# Fitting a minibinder to a DUF2461 protein

The starting design is a 66-residue helical minibinder that rests its second and third helices against the target, a DUF2461 domain-containing protein from Acanthopleuribacteraceae.

Target sequence: MAFLSEEFFRFFEELQSNNRKEWFHENKKRYERFVKKPFTELVQVMITLISNEGPALSVVPKEAMFRINRDIRFAKDKTPYKTHMGANVAPDGRKCKIPGFYFQVGSGGVMVAGGSYMLDKDSLYKVRQAIAKDPEALDEVLASKGFRDAFGEIKGDANKVLPKEFKEVREQQPLIARKQFYYSVELPAEEALRDDLPDRLLELYRAGKPVNLYLREALTV

Starting design: MIEIIIYGIKNGDRKELRKFLDSLLRDLLKRGSTEENRKDIKIVVKLLVAIDEGKDKKELIKDLLN

Co-folded model of the target and the binder:
């Protein structure tokens, strides 16, 4: 039995053309029944599946799930709602600072992401220190067949100028110049309607795990 | 399974029921994705979500039996 139905996607298709508070409130029962509740159930399954892989997670779905509301306080685009549901499965849920398992489902299909997208100055320094200490270790993690097959290459913007201590390492490991170390993949929307969606997401979790573990190790020094 | 869950709803507190259903879901998911097992998984997951939404014992039993 699938968690998500065609009505999940119909809601988001209509929301995309009617992204206003009045329309959302008129359609709130559809949102609760066909979007929020089924997605919450999927998130609970993913928490439990990932927790079974270890270490155990105590997070509950509401702590992992992002709100459908956009933060528009400083945005040029004032549309109030996202066109997807998203969750970050990690020890501290959606606010977790160490790499977690992010997934979303919406009008664009399924998207899965992991690694480190938002690294503050101190965290970035720690990741660069780990790279400098053993530049080949990062290559070995990224070369795993599972990771390459699922996600391809690691993503992220780079700094043009590096601190002096990292400049020489850049010749050996160019990735030390990056300020983000993340991965992602998109799946077609029809995959979200399958009853094996949780198994597919778990495969992607396993494929990204070596990168997440590398980054978690670097961030805990 | 249903009888044990009904007993837990009637006699356990909300926190202990949540722990019990978590443990049950963990075990069900380790068994894999048979058609009958998927049905049990869906029932337990619906109850976990209902508990987190604050549904009372009567509402939980209704959800379990439907």
């Amino acid at each position: 039995m699938a968690f998500l139905s065609e009505e999940f996607f119909r809601f988001f298709e209509e929301l995309q053309s009617n992204n206003r508070k009045e329309w959302f409130h008129e359609n709130k029962k559809r949102y609760e029944r066909f979007v929020k509740k089924p997605f919450t159930e999927l998130v609970q399954v993913m928490i439990t599946l990932i927790s079974n892989e270890g270490p155990a997670l105590s997070v509950v779905p509401k702590e992992a799930m992002f709100r459908i509301n956009r933060d528009i306080r400083f945005a040029k685009d004032k549309t109030p709602y996202k066109t997807h549901m998203g969750a970050n499965v990690a020890p501290d849920g959606r606010k977790c600072k160490i790499p977690g398992f992010y997934f979303q489902v919406g009008s664009g299909g399924v998207m899965v992401a992991g690694g480190s997208y938002m690294l503050d100055k101190d965290s970035l320094y720690k990741v660069r220190q780990a790279i400098a200490k053993d530049p080949e270790a990062l290559d070995e993690v990224l070369a795993s067949k599972g990771f390459r097959d699922a996600f391809g290459e690691i993503k992220g913007d780079a700094n043009k100028v590096l601190p002096k201590e990292f400049k020489e390492v850049r010749e050996q490991q160019p990735l030390i110049a990056r300020k983000q170390f993340y991965y992602s993949v998109e799946l077609p929307a029809e995959e979200a309607l399958r009853d094996d969606l949780p198994d597919r997401l778990l495969e992607l979790y396993r494929a990204g795990k070596p990168v997440n573990l590398y980054l978690r190790e670097a961030l805990t020094v | 399974m249903i009888e044990i869950i009904i007993y837990g709803i009637k006699n356990g507190d909300r926190k202990e029921l949540r722990k019990f259903l978590d443990s049950l879901l963990r075990d069900l998911l380790k068994r894999g994705s048979t058609e009958e097992n998927r049905k049990d998984i869906k029932i337990v997951v619906k109850l976990l979500v209902a508990i987190d939404e604050g549904k009372d014992k009567k509402e939980l039993i209704k959800d379990l039996l439907n």

At the centre, binder Leu29 lies against target Val45, Thr48 and Leu49. Around it, binder Arg38, Lys42 and Glu53 form salt bridges with target Asp195, Glu41 and Lys37, respectively. However believable, all structures and binding effects here are computed, not measured.

Every change is made to the binder, starting from the baseline, the best design so far.

## 1. Position 26

Problem: What does R26S do in helix 2?

Solution: It ranks higher and becomes the baseline. Serine gives up arginine's contacts with target Thr48 and Ser51, but keeps the backbone hydrogen bond to target Asn52 and adds further hydrogen bonding there. A short polar side chain may fit this spot more comfortably.

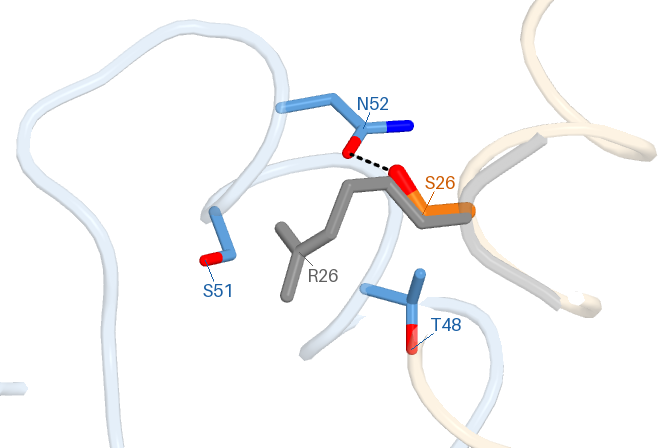
R26S beside target Thr48, Ser51 and Asn52, with the old side chain gray, the new one orange and target residues blue. Dashes in these pictures mark polar contacts in a single prediction; the text follows the consensus of the predictions, so the two can differ.

## 2. Positions 25, 42 and 55

Problem: How does L25A+K42P+K55Y fare?

Solution: The design is expected to be a much weaker binder. Ala25 hardly reaches target Thr48, and Pro42 loses lysine's contact with target Phe3 and salt bridge to Glu41. Proline may also distort helix 3. Tyr55 removes a like charge near target Lys37, but any benefit is outweighed.

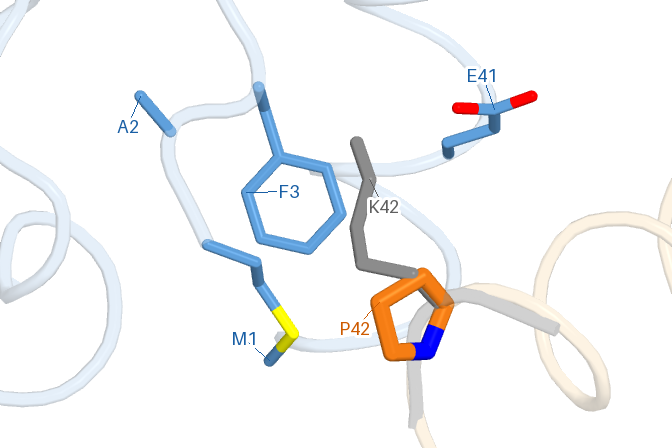
K42P beside target Met1, Phe3 and Glu41.

## 3. Positions 29 and 38

Problem: What comes of L29G+R38W?

Solution: The rank is about level, so the baseline stays. Glycine surrenders most of leucine's central packing, while Trp38 settles against target Phe3, Val45 and Pro198, where arginine only grazed target Met1. A loss and a gain may be cancelling.

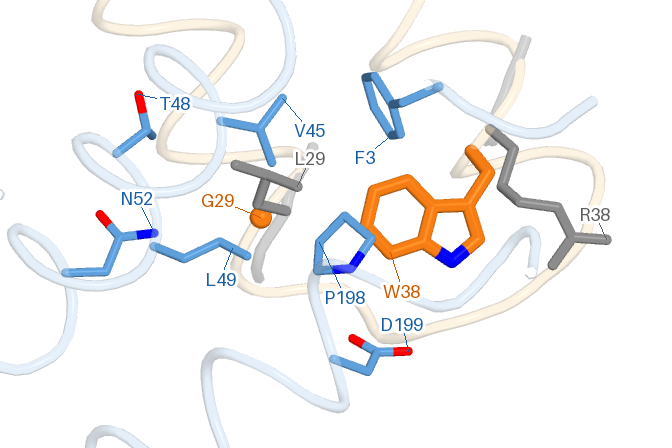
L29G+R38W with target Phe3, Val45, Leu49 and Pro198.

## 4. Positions 26, 29, 42 and 53

Problem: Where does S26G+L29E+K42R+E53D rank?

Solution: Far lower, and with no reliable placement on the target, its contacts cannot be read. Putting a charge in Leu29's largely nonpolar seat is a plausible cause, as is glycine loosening helix 2.

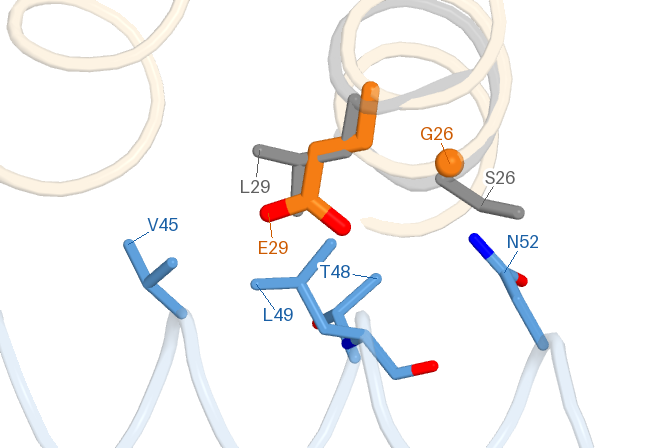
S26G+L29E with target Val45, Thr48, Leu49 and Asn52.

## 5. Positions 22 and 45

Problem: Does D22V+V45A make a difference?

Solution: The pair is predicted to be harmless, but is not kept. Position 22 trades a faint touch on target Gln44 for one on Thr48. Binder Ala45 still meets target Glu41 but loses target Val45, perhaps offset by new contacts elsewhere.

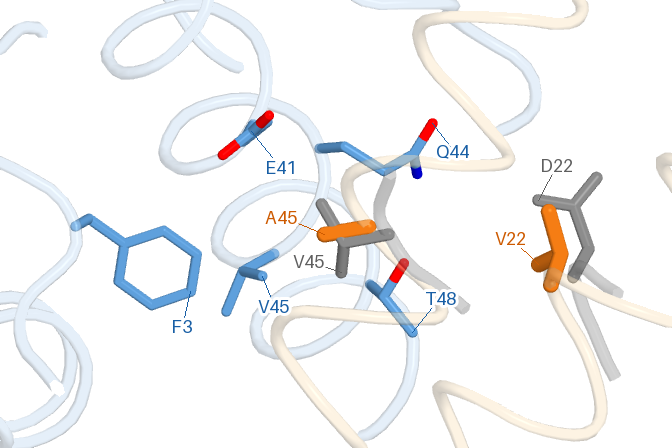
D22V+V45A near target Glu41, Gln44, Val45 and Thr48.

## 6. Positions 33, 38, 45 and 48

Problem: What happens with S33R+R38W+V45A+L48I?

Solution: This design is superior by the score and is carried forward. In the loop, Arg33 forms a salt bridge with target Asp199, which serine scarcely reached. Trp38 spreads across target Phe3, Asp195, Asp196, Pro198 and Asp199. Ala45 loosens its packing, and Ile48 keeps leucine's contact with target Gln44. The arginine and tryptophan are the likeliest contributors, though neither is isolated.

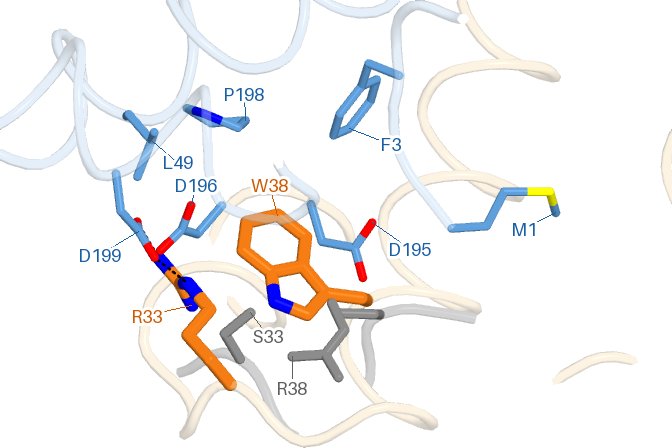
S33R+R38W with target Phe3, Asp195, Pro198 and Asp199.

## 7. Positions 22 and 61

Problem: How does D22V+I61M compare?

Solution: It ranks higher and becomes the baseline. Val22 brushes target Thr48 as well as Gln44, while position 61 in helix 4 has no lasting target contact before or after. The contacts do not explain the gain.

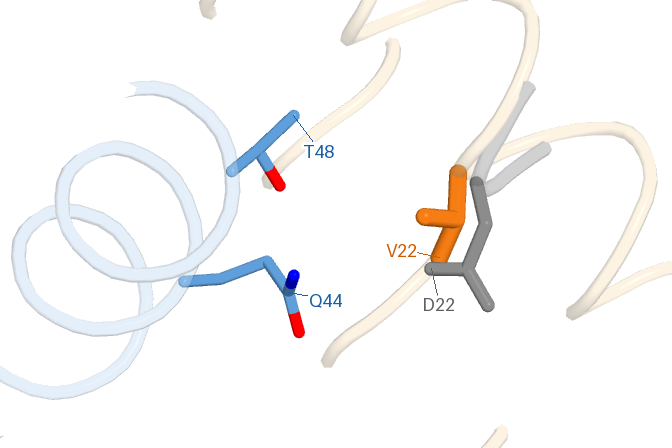
D22V near target Gln44 and Thr48.

## 8. Positions 33, 46 and 48

Problem: What is the effect of R33Y+K46Y+I48R?

Solution: It is predicted to be very harmful, and no dependable bound arrangement emerges. Tyrosine cannot reproduce Arg33's salt bridge to target Asp199, and the other changes replace side chains resting on target Glu41 and Gln44. Any of them could contribute.

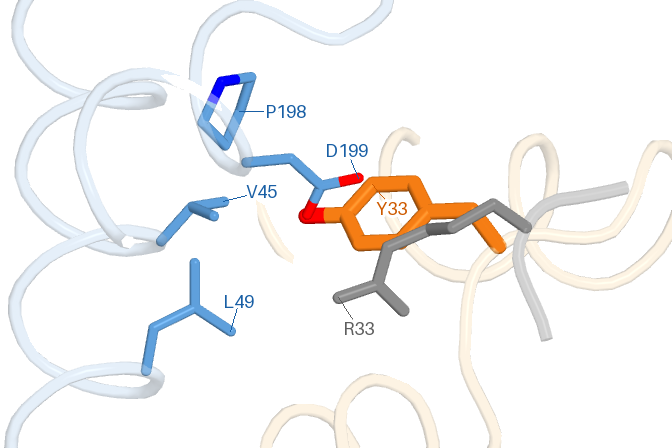
R33Y with target Leu49, Pro198 and Asp199.

## 9. Positions 22, 29, 46 and 53

Problem: Where does V22L+L29V+K46L+E53Q land?

Solution: It ranks far lower. Val29 retains target Leu49 but loses Val45 and Thr48, and Gln53 forfeits the salt bridge to target Lys37. Leu22 remains marginal and Leu46 still meets target Glu41, so the changes at 29 and 53 seem the likelier causes.

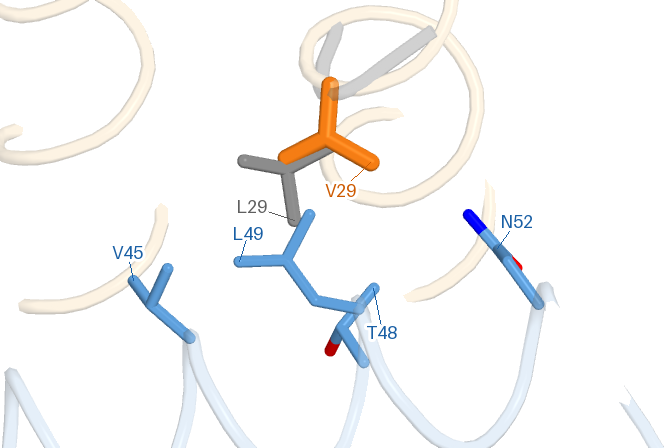
L29V beside target Val45, Thr48 and Leu49.

## 10. Positions 26 and 38

Problem: What does S26K+W38K do?

Solution: A much weaker binder is expected. Lys26 leans on target Thr48 and Asn52 without serine's hydrogen bonds. Lys38 gains a salt bridge to target Asp195 but abandons the rest of tryptophan's footprint, suggesting that matching charge is a poor substitute for broad coverage here.

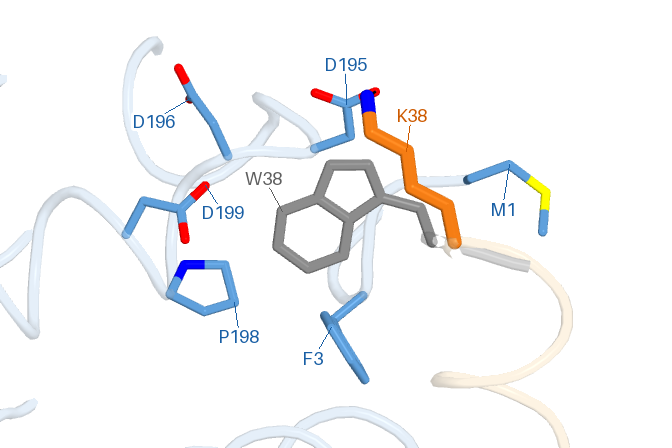
W38K with target Phe3, Asp195 and Pro198.

## 11. Positions 22, 40, 65 and 66

Problem: How does V22Q+D40N+L65K+N66S perform?

Solution: It is comparable by the score and is not adopted. Gln22 turns valine's light touches into hydrogen bonds with target Gln44 and Thr48, while the other positions lie off the interface. Exposed hydrogen bonds may gain little because they replace bonds to water.

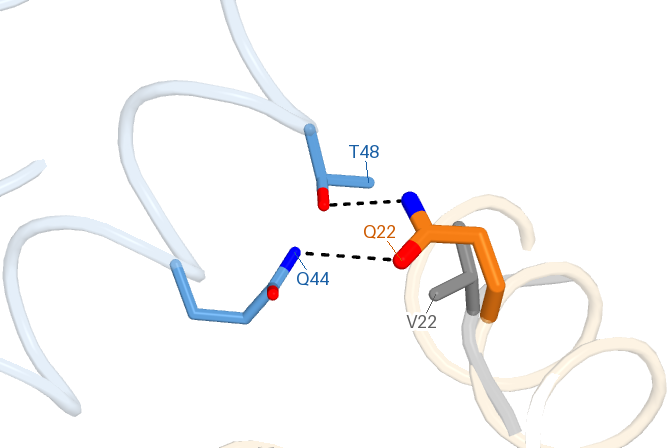
V22Q near target Gln44 and Thr48.

## 12. Positions 27 and 43

Problem: Does D27K+I43T shift the ranking?

Solution: It hardly moves, and the baseline stands. These positions in helices 2 and 3 hold no steady contact with the target in either form.

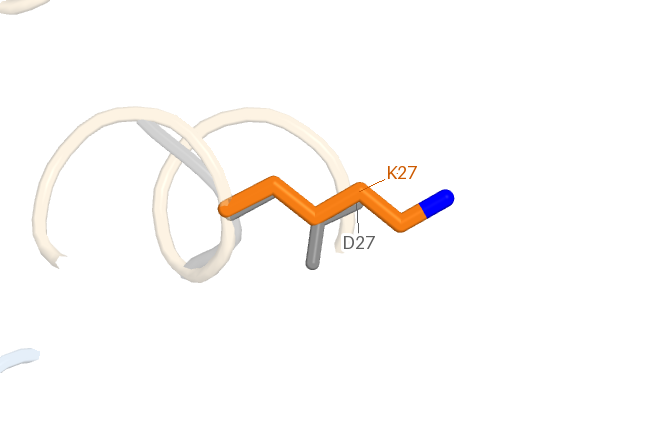
D27K, with no target residue close enough to draw.

## 13. Positions 25 and 33

Problem: What follows from L25E+R33K?

Solution: The design is inferior by the score. Lys33 preserves the salt bridge to target Asp199. Glu25 keeps leucine's contact with target Thr48 and adds hydrogen bonds to it and Gln44, but binder Ser26 and Lys30 both lose contacts with target Asn52. Partly burying a charge may cost more than the new bonds return.

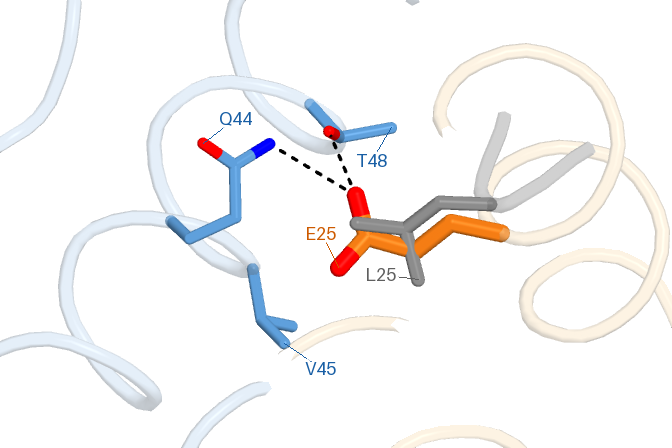
L25E beside target Gln44, Val45 and Thr48.

## 14. Positions 18 and 46

Problem: How do the charge reversals R18E+K46E fare?

Solution: They are predicted to be strongly harmful. Glu18 loses arginine's hydrogen bond to target Gln44. Glu46 pairs with target Lys37 but also sits beside target Glu41, where repulsion probably replaces lysine's attraction. Binder Trp38 loses some packing too.

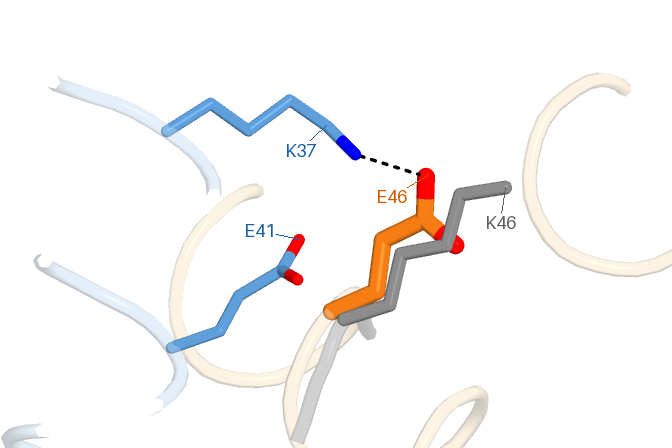
K46E with target Lys37 and Glu41.

## 15. Position 2

Problem: What does I2M do in helix 1?

Solution: It is predicted to be neutral and is left behind. Neither isoleucine nor methionine engages the target here.

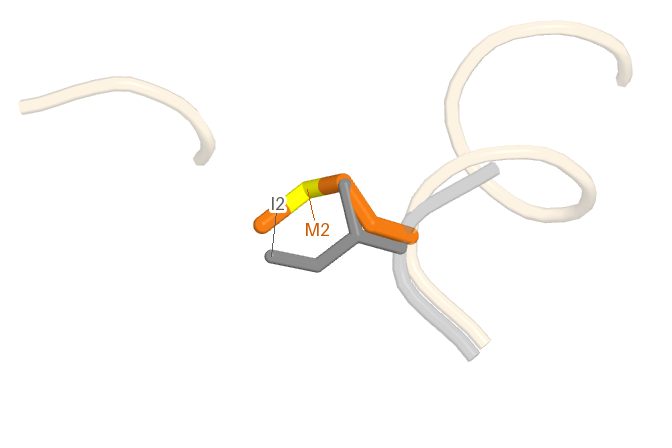
I2M, with no target residue within drawing range.

## 16. Positions 6, 7 and 40

Problem: What comes of I6K+Y7K+D40N?

Solution: The design is expected to be a stronger binder and becomes the baseline. None of these positions steadily touches the target before or after, so contacts offer no explanation. Added positive charge might complement the target's acidic residues from a distance.

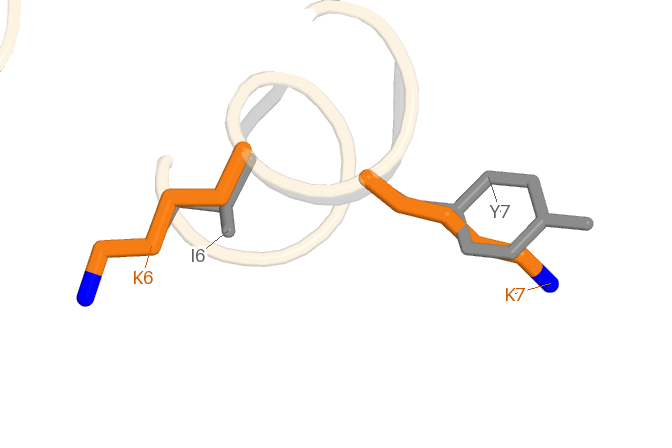
I6K+Y7K, with no target residue near enough to show.

## 17. Positions 33, 38 and 48

Problem: How does R33Y+W38Y+I48S compare?

Solution: It ranks lower. Tyr33 exchanges the salt bridge with target Asp199 for a hydrogen bond to Asp195. Tyr38 keeps much of tryptophan's footprint but loses target Asp196, and Ser48 only skims target Gln44, where isoleucine packed. Retaining a ring at 38 may limit the damage.

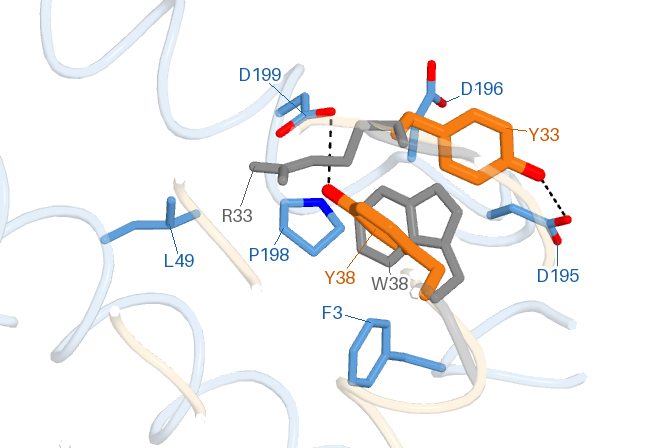
R33Y+W38Y with target Phe3, Asp195, Asp196 and Asp199.

## 18. Positions 29, 41, 48 and 49

Problem: What happens with L29F+I41Q+I48M+V49T?

Solution: The result is far inferior by the score. Phe29 keeps target Leu49 but leaves Val45 and Thr48 for Asp199 and Leu202. Gln41 loses isoleucine's faint contacts, Met48 stays on target Gln44, and Thr49 swaps packing against target Glu41 for a hydrogen bond to Gln44. Contacts with target Asn52 and Phe3 also slip, so the bulky ring may be shifting the binder.

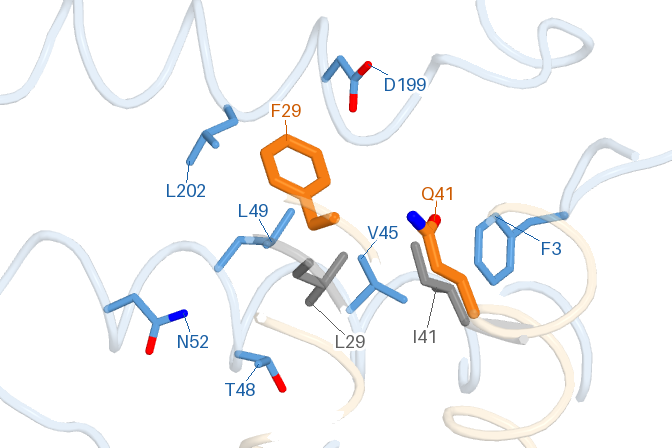
L29F+I41Q with target Phe3, Val45, Leu49 and Leu202.

## What this target wants

The best design overall is design 16, which ranks far higher than the start and carries I6K+Y7K+D22V+R26S+S33R+R38W+D40N+V45A+L48I+I61M. Its interface is predicted with confidence.

Final design: MIEIIKKGIKNGDRKELRKFLVSLLSDLLKRGRTEENWKNIKIVAKLIVAIDEGKDKKELMKDLLN

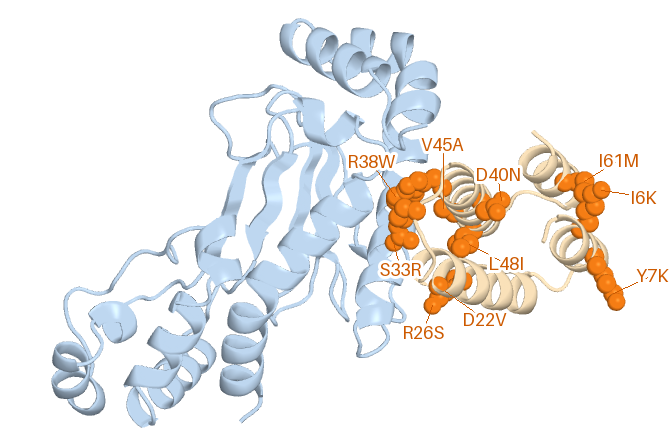
The final complex, with the target pale blue, the binder pale orange and side chains that differ from the start as orange spheres.

The predictions favor leucine at binder position 29 against target Val45, Thr48 and Leu49, and a broad aromatic, preferably tryptophan, at 38 over target Phe3 and Pro198. They also favor a positive side chain at 33 for target Asp199 and a small hydrogen-bonding one at 26 for target Asn52. Only Ser26 is supported by a change made alone, so the rest are inferences from combinations.

Around that core, the favored binder keeps nonpolar Leu25, Ile48 and Val49 against the target helix, Arg18 at target Gln44, Lys42 at the target's N-terminus, Lys46 beside target Glu41, and Glu53 paired with target Lys37.

The same predictions argue against resizing or charging Leu29, putting proline in helix 3, removing the charge at 33, or placing acids at binder positions 18, 25 and 46. An extra hydrogen bond or salt bridge is not expected to pay off reliably when existing packing is given up to make it.